# Mutating a helical minibinder against Lotharella ribosomal protein L22

An arginine in a loop of Lotharella ribosomal protein L22 marked the binding site, where it met acidic, neutral and even positively charged side chains of an 85-residue minibinder. All structures here were modelled, and each mutation's effect on binding was computed rather than measured.

Target sequence: MFRIIQNKLIYKKIRISFKNTVEAASFIKNRTLFSAKNLIYQVLSKKKCIVFKRYNTGLGRVAKPNDLKNFHNQGRYPVKSCLLILNLIKNIEKINNIKKDESSLIVIDNIIVNKNNKYIRKKNSAFGKILKMSSSVCSVEIQISSL

Starting binder: SHRHMRIERKALRILRRGRRKHKRYANFFRLTIKQVRKVFAEPYEMEHNVDDAKRFFRLAIKRIDDEDVKRIARRIIRLLEEALQ

Folding the sequences together gives this model.
């Protein structure tokens, strides 16, 4: 019997692309922890890309790959978002003391990405003008379930 | 494809019926339904997702003591394998 001590973990106020993180989360959702980590490692090593389904304006090259060969050459690699999600998975595994052979029995029920207020920073331009630059800020929550 | 749609509908029907019949195993059926939906929603990853589901079922069967639930799990495995053909 698996002892799930904590089935949820949230990272708050992370400076990261909302669109990239939503697409990476959608790709990982409803997979076993084992499968999710394996796929993330493949994306990070550029062996797989993630097909963006929601924020795909201007992508043009990745419509509906039917095999891994076509998928490899036509997607996106949201490395920062994948690293964040990988870290989330590893930490919830640590909290629950999930062993390698048990990760195939635990499923990611949900990954929730919430948009937070943007982080505003100021940049001095070459002409002494102050430009306001905004960065996307998100909160990301993972929820796991076992038998 | 029409073939994949038929297989998915059959698998989901079996799983939903099994969930109603075997309330002790409701979480198993809920998780399996999610995995089956993922398999057919991502045809470009179908082989990987089927292998992952088969691993899940083989390990889960060791923890299930109801023979009807085990038969259902084995039936779903065969349907997923059929989808790869």
């Amino acid at each position: 019997m698996f002892r799930i001590i904590q089935n949820k973990l949230i990272y708050k106020k992370i400076r990261i692309s909302f669109k990239n993180t939503v697409e990476a989360a959608s790709f990982i959702k409803n997979r076993t922890l084992f499968s999710a980590k394996n796929l993330i490692y493949q994306v990070l090593s550029k062996k797989k890309c993630i097909v963006f389904k929601r924020y795909n304006t201007g992508l043009g090259r990745v419509a509906k790959p039917n095999d891994l060969k076509n998928f490899h050459n036509q997607g996106r690699y949201p490395v920062k978002s994948c690293l964040l999600i990988l870290n989330l998975i590893k930490n919830i595994e640590k909290i629950n003391n999930i062993k390698k052979d048990e990760s195939s029995l635990i499923v990611i029920d949900n990954i929730i990405v919430n948009k937070n207020n943007k982080y505003i920073r100021k940049k001095n331009s070459a002409f002494g003008k102050i430009l306001k630059m905004s960065s996307s800020v998100c909160s990301v929550e993972i929820q796991i379930s076992s038998l | 494809s029409h073939r994949h749609m038929r297989i998915e509908r059959k698998a989901l029907r079996i799983l939903r019926r099994g969930r109603r019949k075997h309330k002790r195993y409701a979480n198993f059926f809920r998780l399996t339904i999610k995995q089956v939906r993922k398999v057919f929603a991502e045809p470009y990853e179908m082989e990987h997702n089927v292998d992952d589901a088969k691993r899940f079922f083989r390990l889960a069967i060791k923890r299930i003591d109801d023979e009807d639930v085990k038969r259902i799990a084995r039936r779903i495995i065969r349907l997923l394998e059929e989808a790869l053909q």

That arginine was target R31. Binder helix 2 ran between its loop and the target strands carrying V107, D109 and S145, while helix 3 lay against target T32, S35, L105 and L147. Each design was made from the baseline, the best binder up to that point, and compared with it.

## Design 1: K38→Y/E45→N

K38→Y/E45→N was predicted to bind worse. In helix 2, binder K38 had hydrogen-bonded to the backbone of target S26, F27 and K29, whereas tyrosine only rested against target N30 and R31. In the binder loop, N45 reduced a salt bridge with target K48 to a hydrogen bond. Either loss could have contributed.

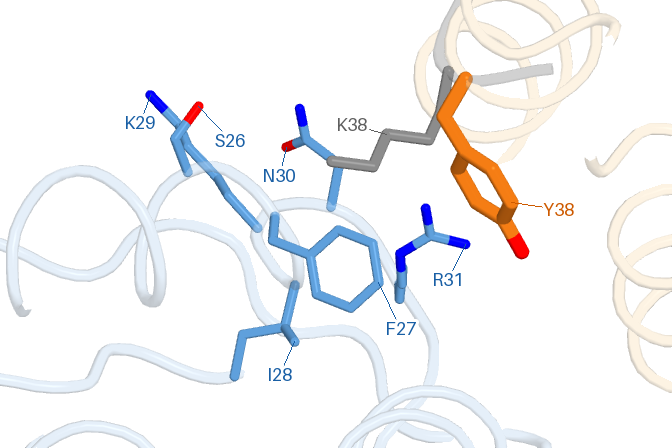
K38→Y beside target S26 to R31, with the old side chain gray, the new one orange and target residues blue. Each close-up shows one of several predicted models, with close polar atoms joined by dashes; the text goes by what most predictions agree on, which may be fewer bonds.

## Design 2: E42→D

E42→D was expected to make little difference and was not kept. The shorter loop side chain lost its salt bridge to target R31, suggesting that this bridge was dispensable.

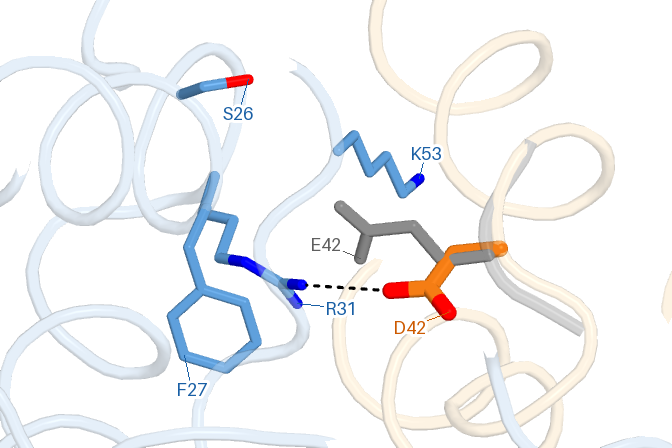
E42→D with target R31 and K53.

## Design 3: K38→G/A41→G

The helix 2 pair K38→G/A41→G was expected to hurt. Binder G38 made no lasting contact, although the G41 backbone gained a hydrogen bond to target K53. Losing the lysine's bonds was one plausible cost, and glycines can also loosen a helix.

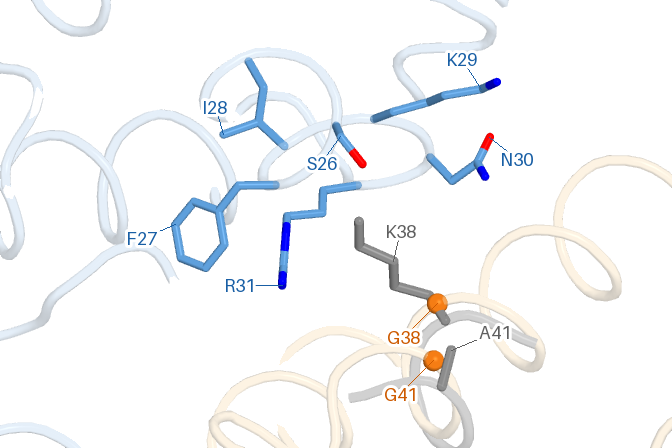
K38→G/A41→G with target S26 to R31.

## Design 4: E42→Y/Y44→F

With E42→Y/Y44→F in the loop, predicted binding was worse. Binder Y42 leaned on target K53 instead of pairing with target R31. Binder F44 stayed against target F71 but exchanged target V51 and P65 for L68. The two effects could not be separated.

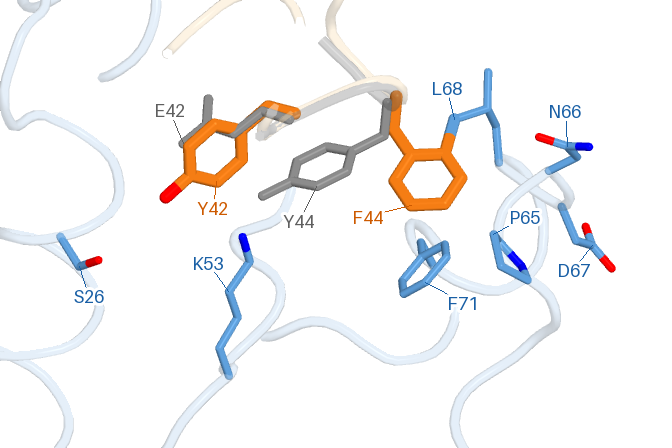
E42→Y/Y44→F with target K53, P65, L68 and F71.

## Design 5: Y44→D

Y44→D left predicted binding about the same, and the baseline stood. Aspartate gave up the tyrosine's contacts with target V51, P65 and F71, so that nonpolar patch apparently contributed little.

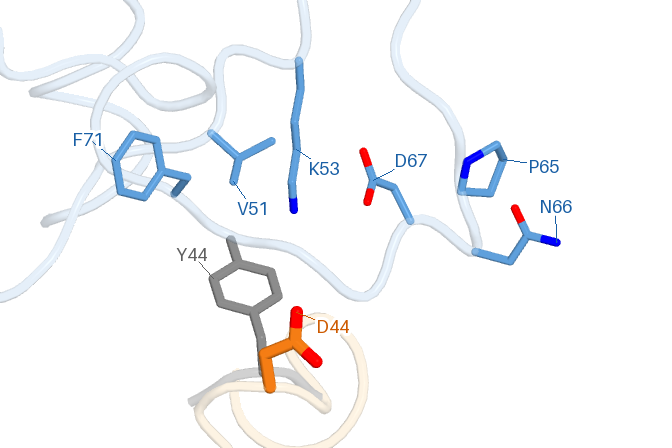
Y44→D with target V51, P65 and F71.

## Design 6: E42→D/E45→G

E42→D/E45→G was expected neither to help nor to hurt, and was set aside. The binder loop lost its salt bridges to target R31 and K48. This tolerance pointed to binder position 38 as the likelier problem in design 1.

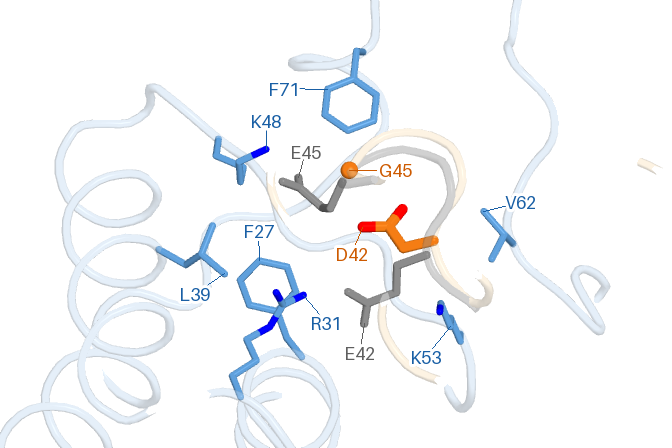
E42→D/E45→G with target R31 and K48.

## Design 7: R30→K/Y44→R

R30→K/Y44→R was predicted to bind worse. Binder R30, in helix 2, had formed a salt bridge with target D109 and a hydrogen bond with target S145; lysine kept the charge but hardly reached the aspartate. Binder R44 still met target V51 and F71. Since position 44 had tolerated aspartate, the shorter reach at 30 seemed the likelier cause.

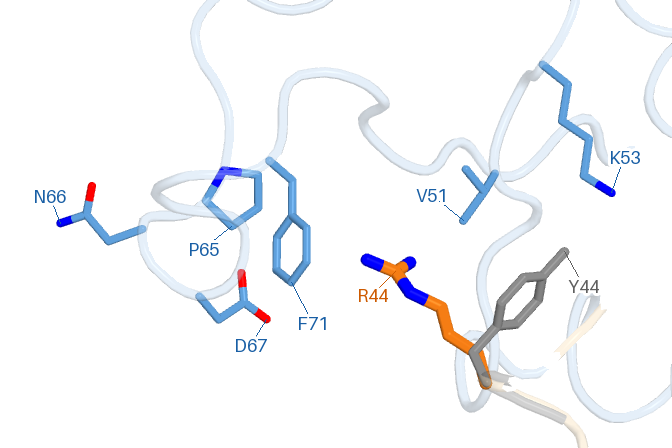
Y44→R with target V51 and F71.

## Design 8: K34→R/Y44→F

K34→R/Y44→F was expected to hurt badly. In helix 2, binder R34 retained the lysine's salt bridge and backbone hydrogen bond to target D109 but lost contact with target N30. Binder F44 left target V51, P65 and F71 for L68. These modest shifts did not explain so large a drop.

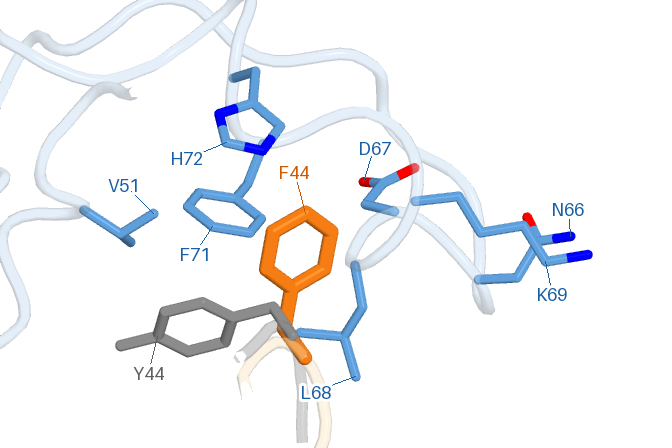
Y44→F with target V51, L68 and F71.

## Design 9: L31→R

On its own, L31→R was predicted to bind far worse. This helix 2 leucine had nestled against target V107, S145 and S146, and the mutant could not be placed reliably on the target. A long, charged side chain probably did not fit that partly nonpolar spot, even with target D109 nearby.

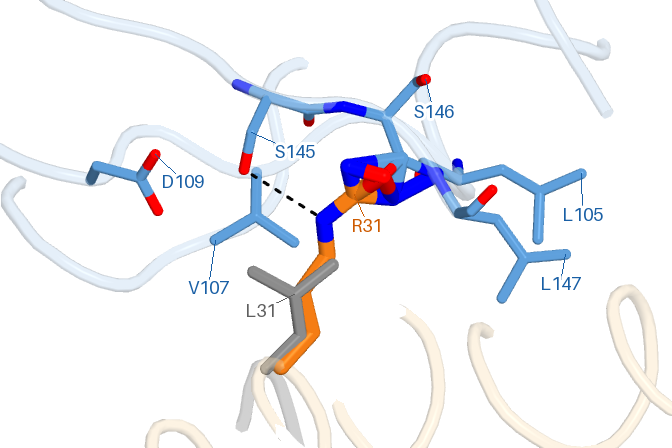
L31→R with target V107, D109, S145 and S146.

## Design 10: R30→M/L59→Y

Worse binding was predicted for R30→M/L59→Y. Uncharged methionine lost the arginine's bonds to target D109 and S145, while the helix 3 tyrosine spread from target L105 onto D101 and S104. As in design 7, the loss of binder R30 was a plausible but unisolated cause.

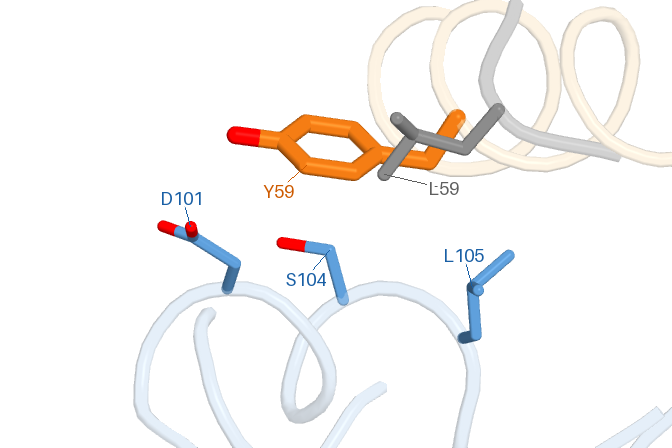
L59→Y with target D101, S104 and L105.

## Design 11: A41→L

A41→L was predicted to bind about as well as the baseline and was not adopted. Like the alanine before it, leucine at the end of helix 2 only grazed target K53.

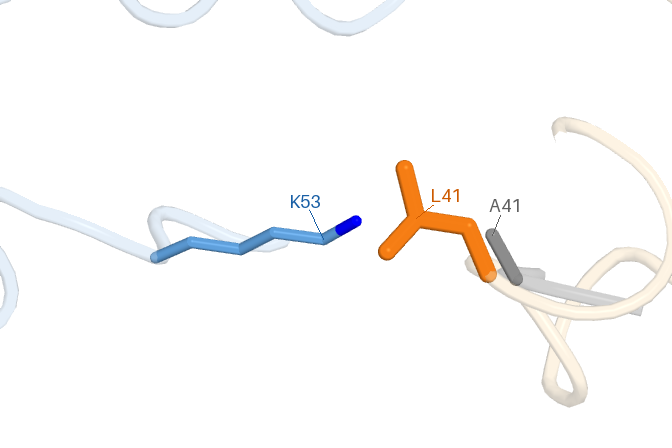
A41→L with target K53.

## Design 12: K38→R

K38→R was expected to hurt. Arginine kept the hydrogen bond to the target K29 backbone, lost those to target S26 and F27, and remained near the positive target R31. Charge alone seemed insufficient: lysine's compact ammonium group probably fitted the loop's carbonyls better.

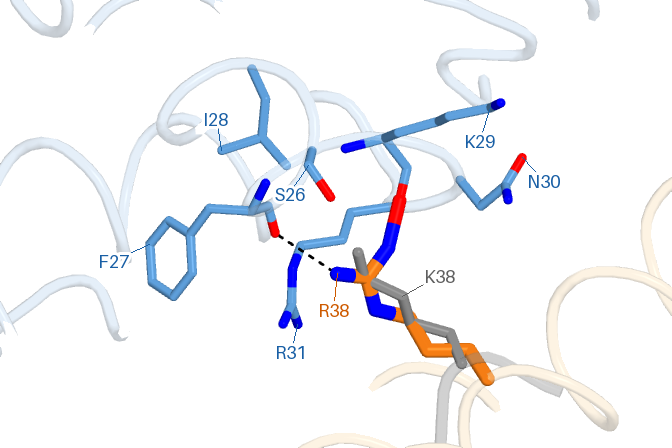
K38→R with target S26, F27, K29 and R31.

## Design 13: G18→A/F28→L

G18→A/F28→L was predicted to bind better and became the baseline. Binder position 18, in helix 1, had no lasting target contact before or after, and L28 in helix 2 met target L147 as phenylalanine had. The contacts did not explain the gain. Alanine may have steadied its helix, or leucine may have fitted more comfortably.

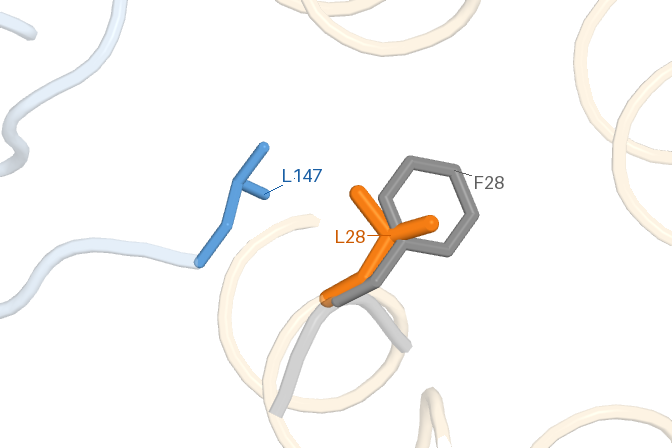
F28→L with target L147.

## Design 14: K38→S/Y44→Q

K38→S/Y44→Q was predicted to bind far worse than the new baseline. Serine lost the lysine's bonds to the target backbone and merely brushed target N30. Binder Y44 had lain against target L68 in this baseline, while glutamine scarcely reached target N73. Earlier designs made the missing lysine the stronger suspect.

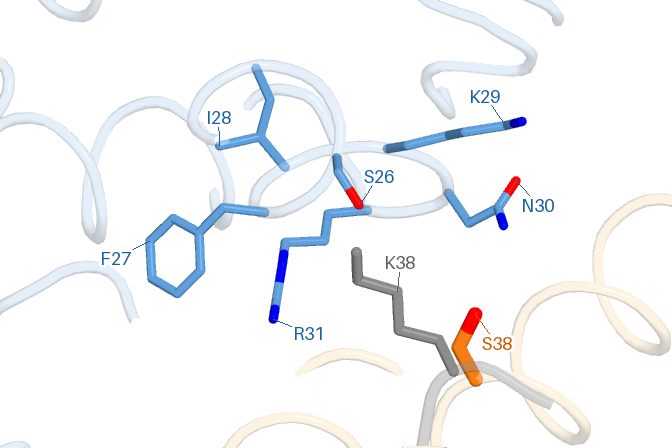
K38→S with target S26 to R31.

## Design 15: L59→M

No real change was predicted for L59→M, which was not carried forward. Methionine covered target L105 from helix 3 as leucine had, consistent with their similar size and nonpolar character.

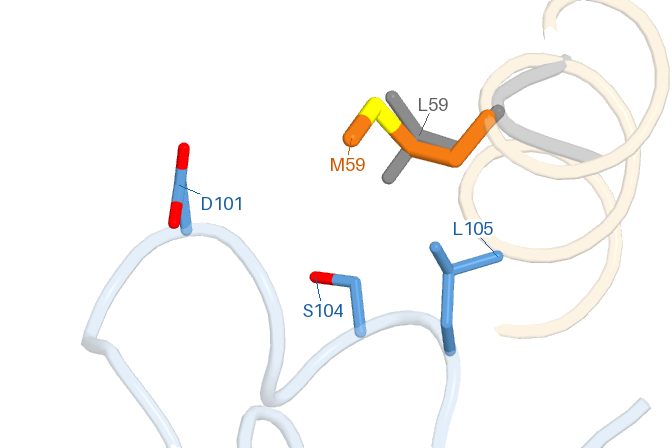
L59→M with target D101, S104 and L105.

## Design 16: F56→I/R63→P

In helix 3, F56→I/R63→P was expected to hurt severely. Binder F56 had spanned target T32, L105, V107 and L147, but isoleucine reached only T32 and L147. Proline lost the arginine's contacts with target F2 and L105. Thinner hydrophobic packing, a proline-distorted helix or both could have been responsible.

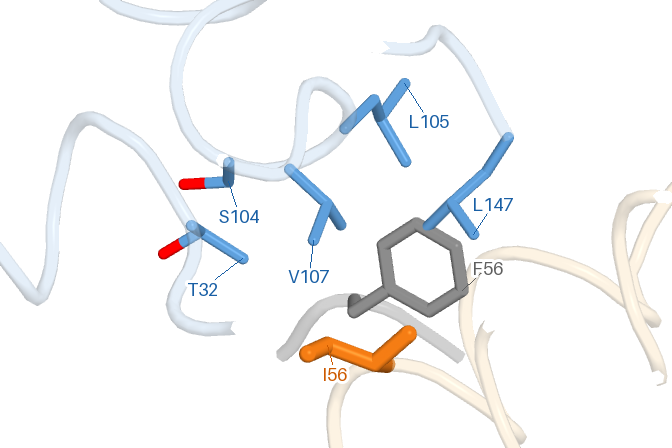
F56→I with target T32, L105, V107 and L147.

## Design 17: E42→L/A60→S

E42→L/A60→S was predicted to bind worse. Leucine removed the salt bridges that binder E42 made with target R31 and K53 in this baseline. In helix 3, serine placed a polar group by target L147, and binder F56 lost contact with that residue. Given the tolerance of E42→D, lost bridges alone seemed an incomplete explanation.

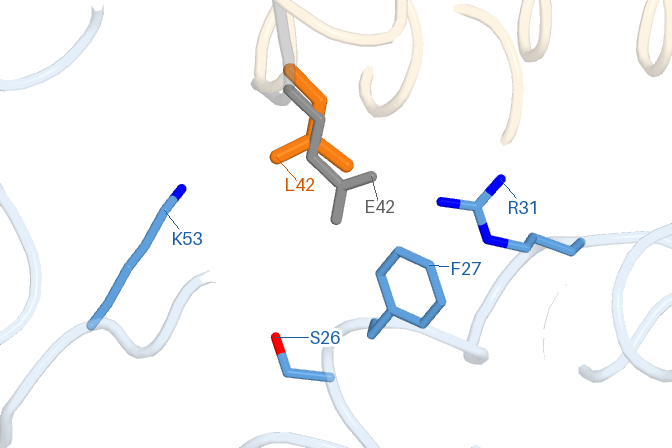
E42→L with target R31 and K53.

## Design 18: K38→V/N49→Q

The combination K38→V/N49→Q was expected to hurt. Valine touched target N30 and R31, but its side chain could not hydrogen-bond to the target backbone. In helix 3, glutamine preserved the asparagine's hydrogen bond to target R31, so suspicion again fell on binder position 38.

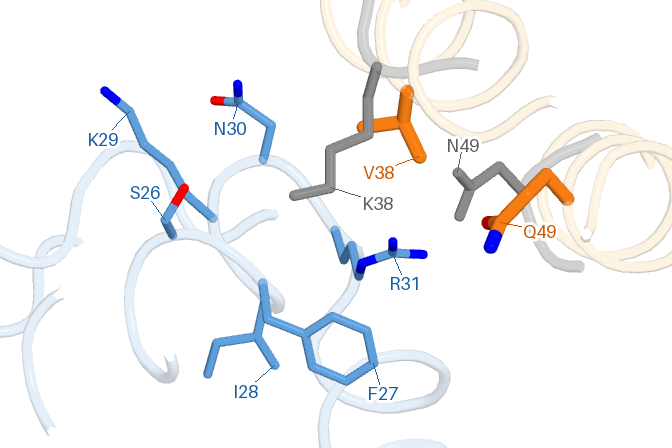
K38→V/N49→Q with target S26 to R31.

## Design 19: N49→L

N49→L was expected to help and was kept. Leucine replaced the hydrogen bond to target R31 with packing, plausibly along the arginine's nonpolar stem. Binder E45 took over the salt bridge to that arginine from binder E42 and also met target F27. The arginine thus kept a charge partner, which may have favored the exchange, although binder K38 lost its bond to the target F27 backbone.

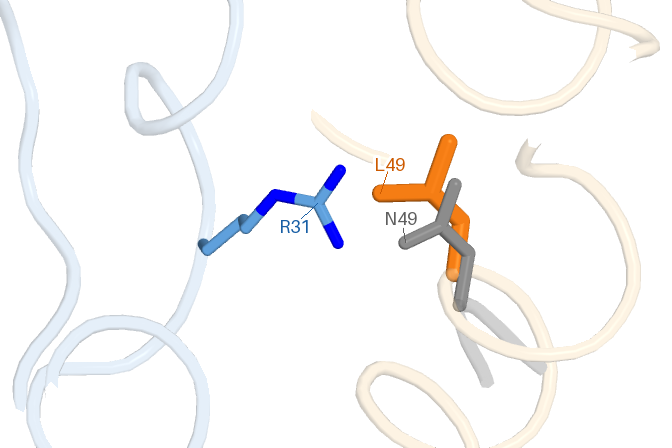
N49→L with target R31.

## Final design: G18→A/F28→L/N49→L

Design 19 was the best overall. It was predicted to bind far better than the start, with a confidently modelled interface.

Final binder: SHRHMRIERKALRILRRARRKHKRYANLFRLTIKQVRKVFAEPYEMEHLVDDAKRFFRLAIKRIDDEDVKRIARRIIRLLEEALQ

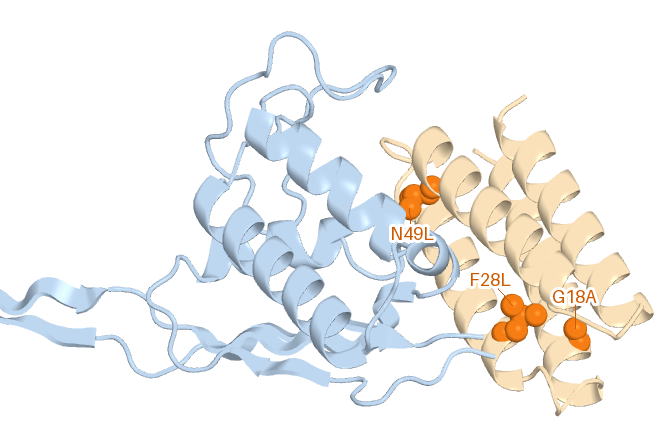
The final complex, with the target pale blue, the binder pale orange and the side chains from G18→A/F28→L/N49→L as orange spheres.

## What the predictions favored

On binder helix 2, the predictions favored lysine at 38 to bond with the target loop backbone, and leucine at 31 against the target strands. Every design replacing either was predicted to bind worse, including single mutations to arginine. Paired mutations gave less direct support for keeping binder R30 and K34 beside target D109.

On helix 3, they favored leucine at 49 against target R31 and, less certainly, a broad aromatic side chain at 56 over target L105, V107 and L147. Binder position 59 accepted leucine or methionine. Elsewhere, binder A18 and L28 were favored as a pair.

Binder positions 41, 42, 44 and 45 tolerated some substitutions, though bulky uncharged residues at 42 and phenylalanine at 44 appeared only in poorer pairs, as did serine at 60 and proline at 63. The clearest things to avoid were arginine at binder position 31 and the loss of lysine at 38.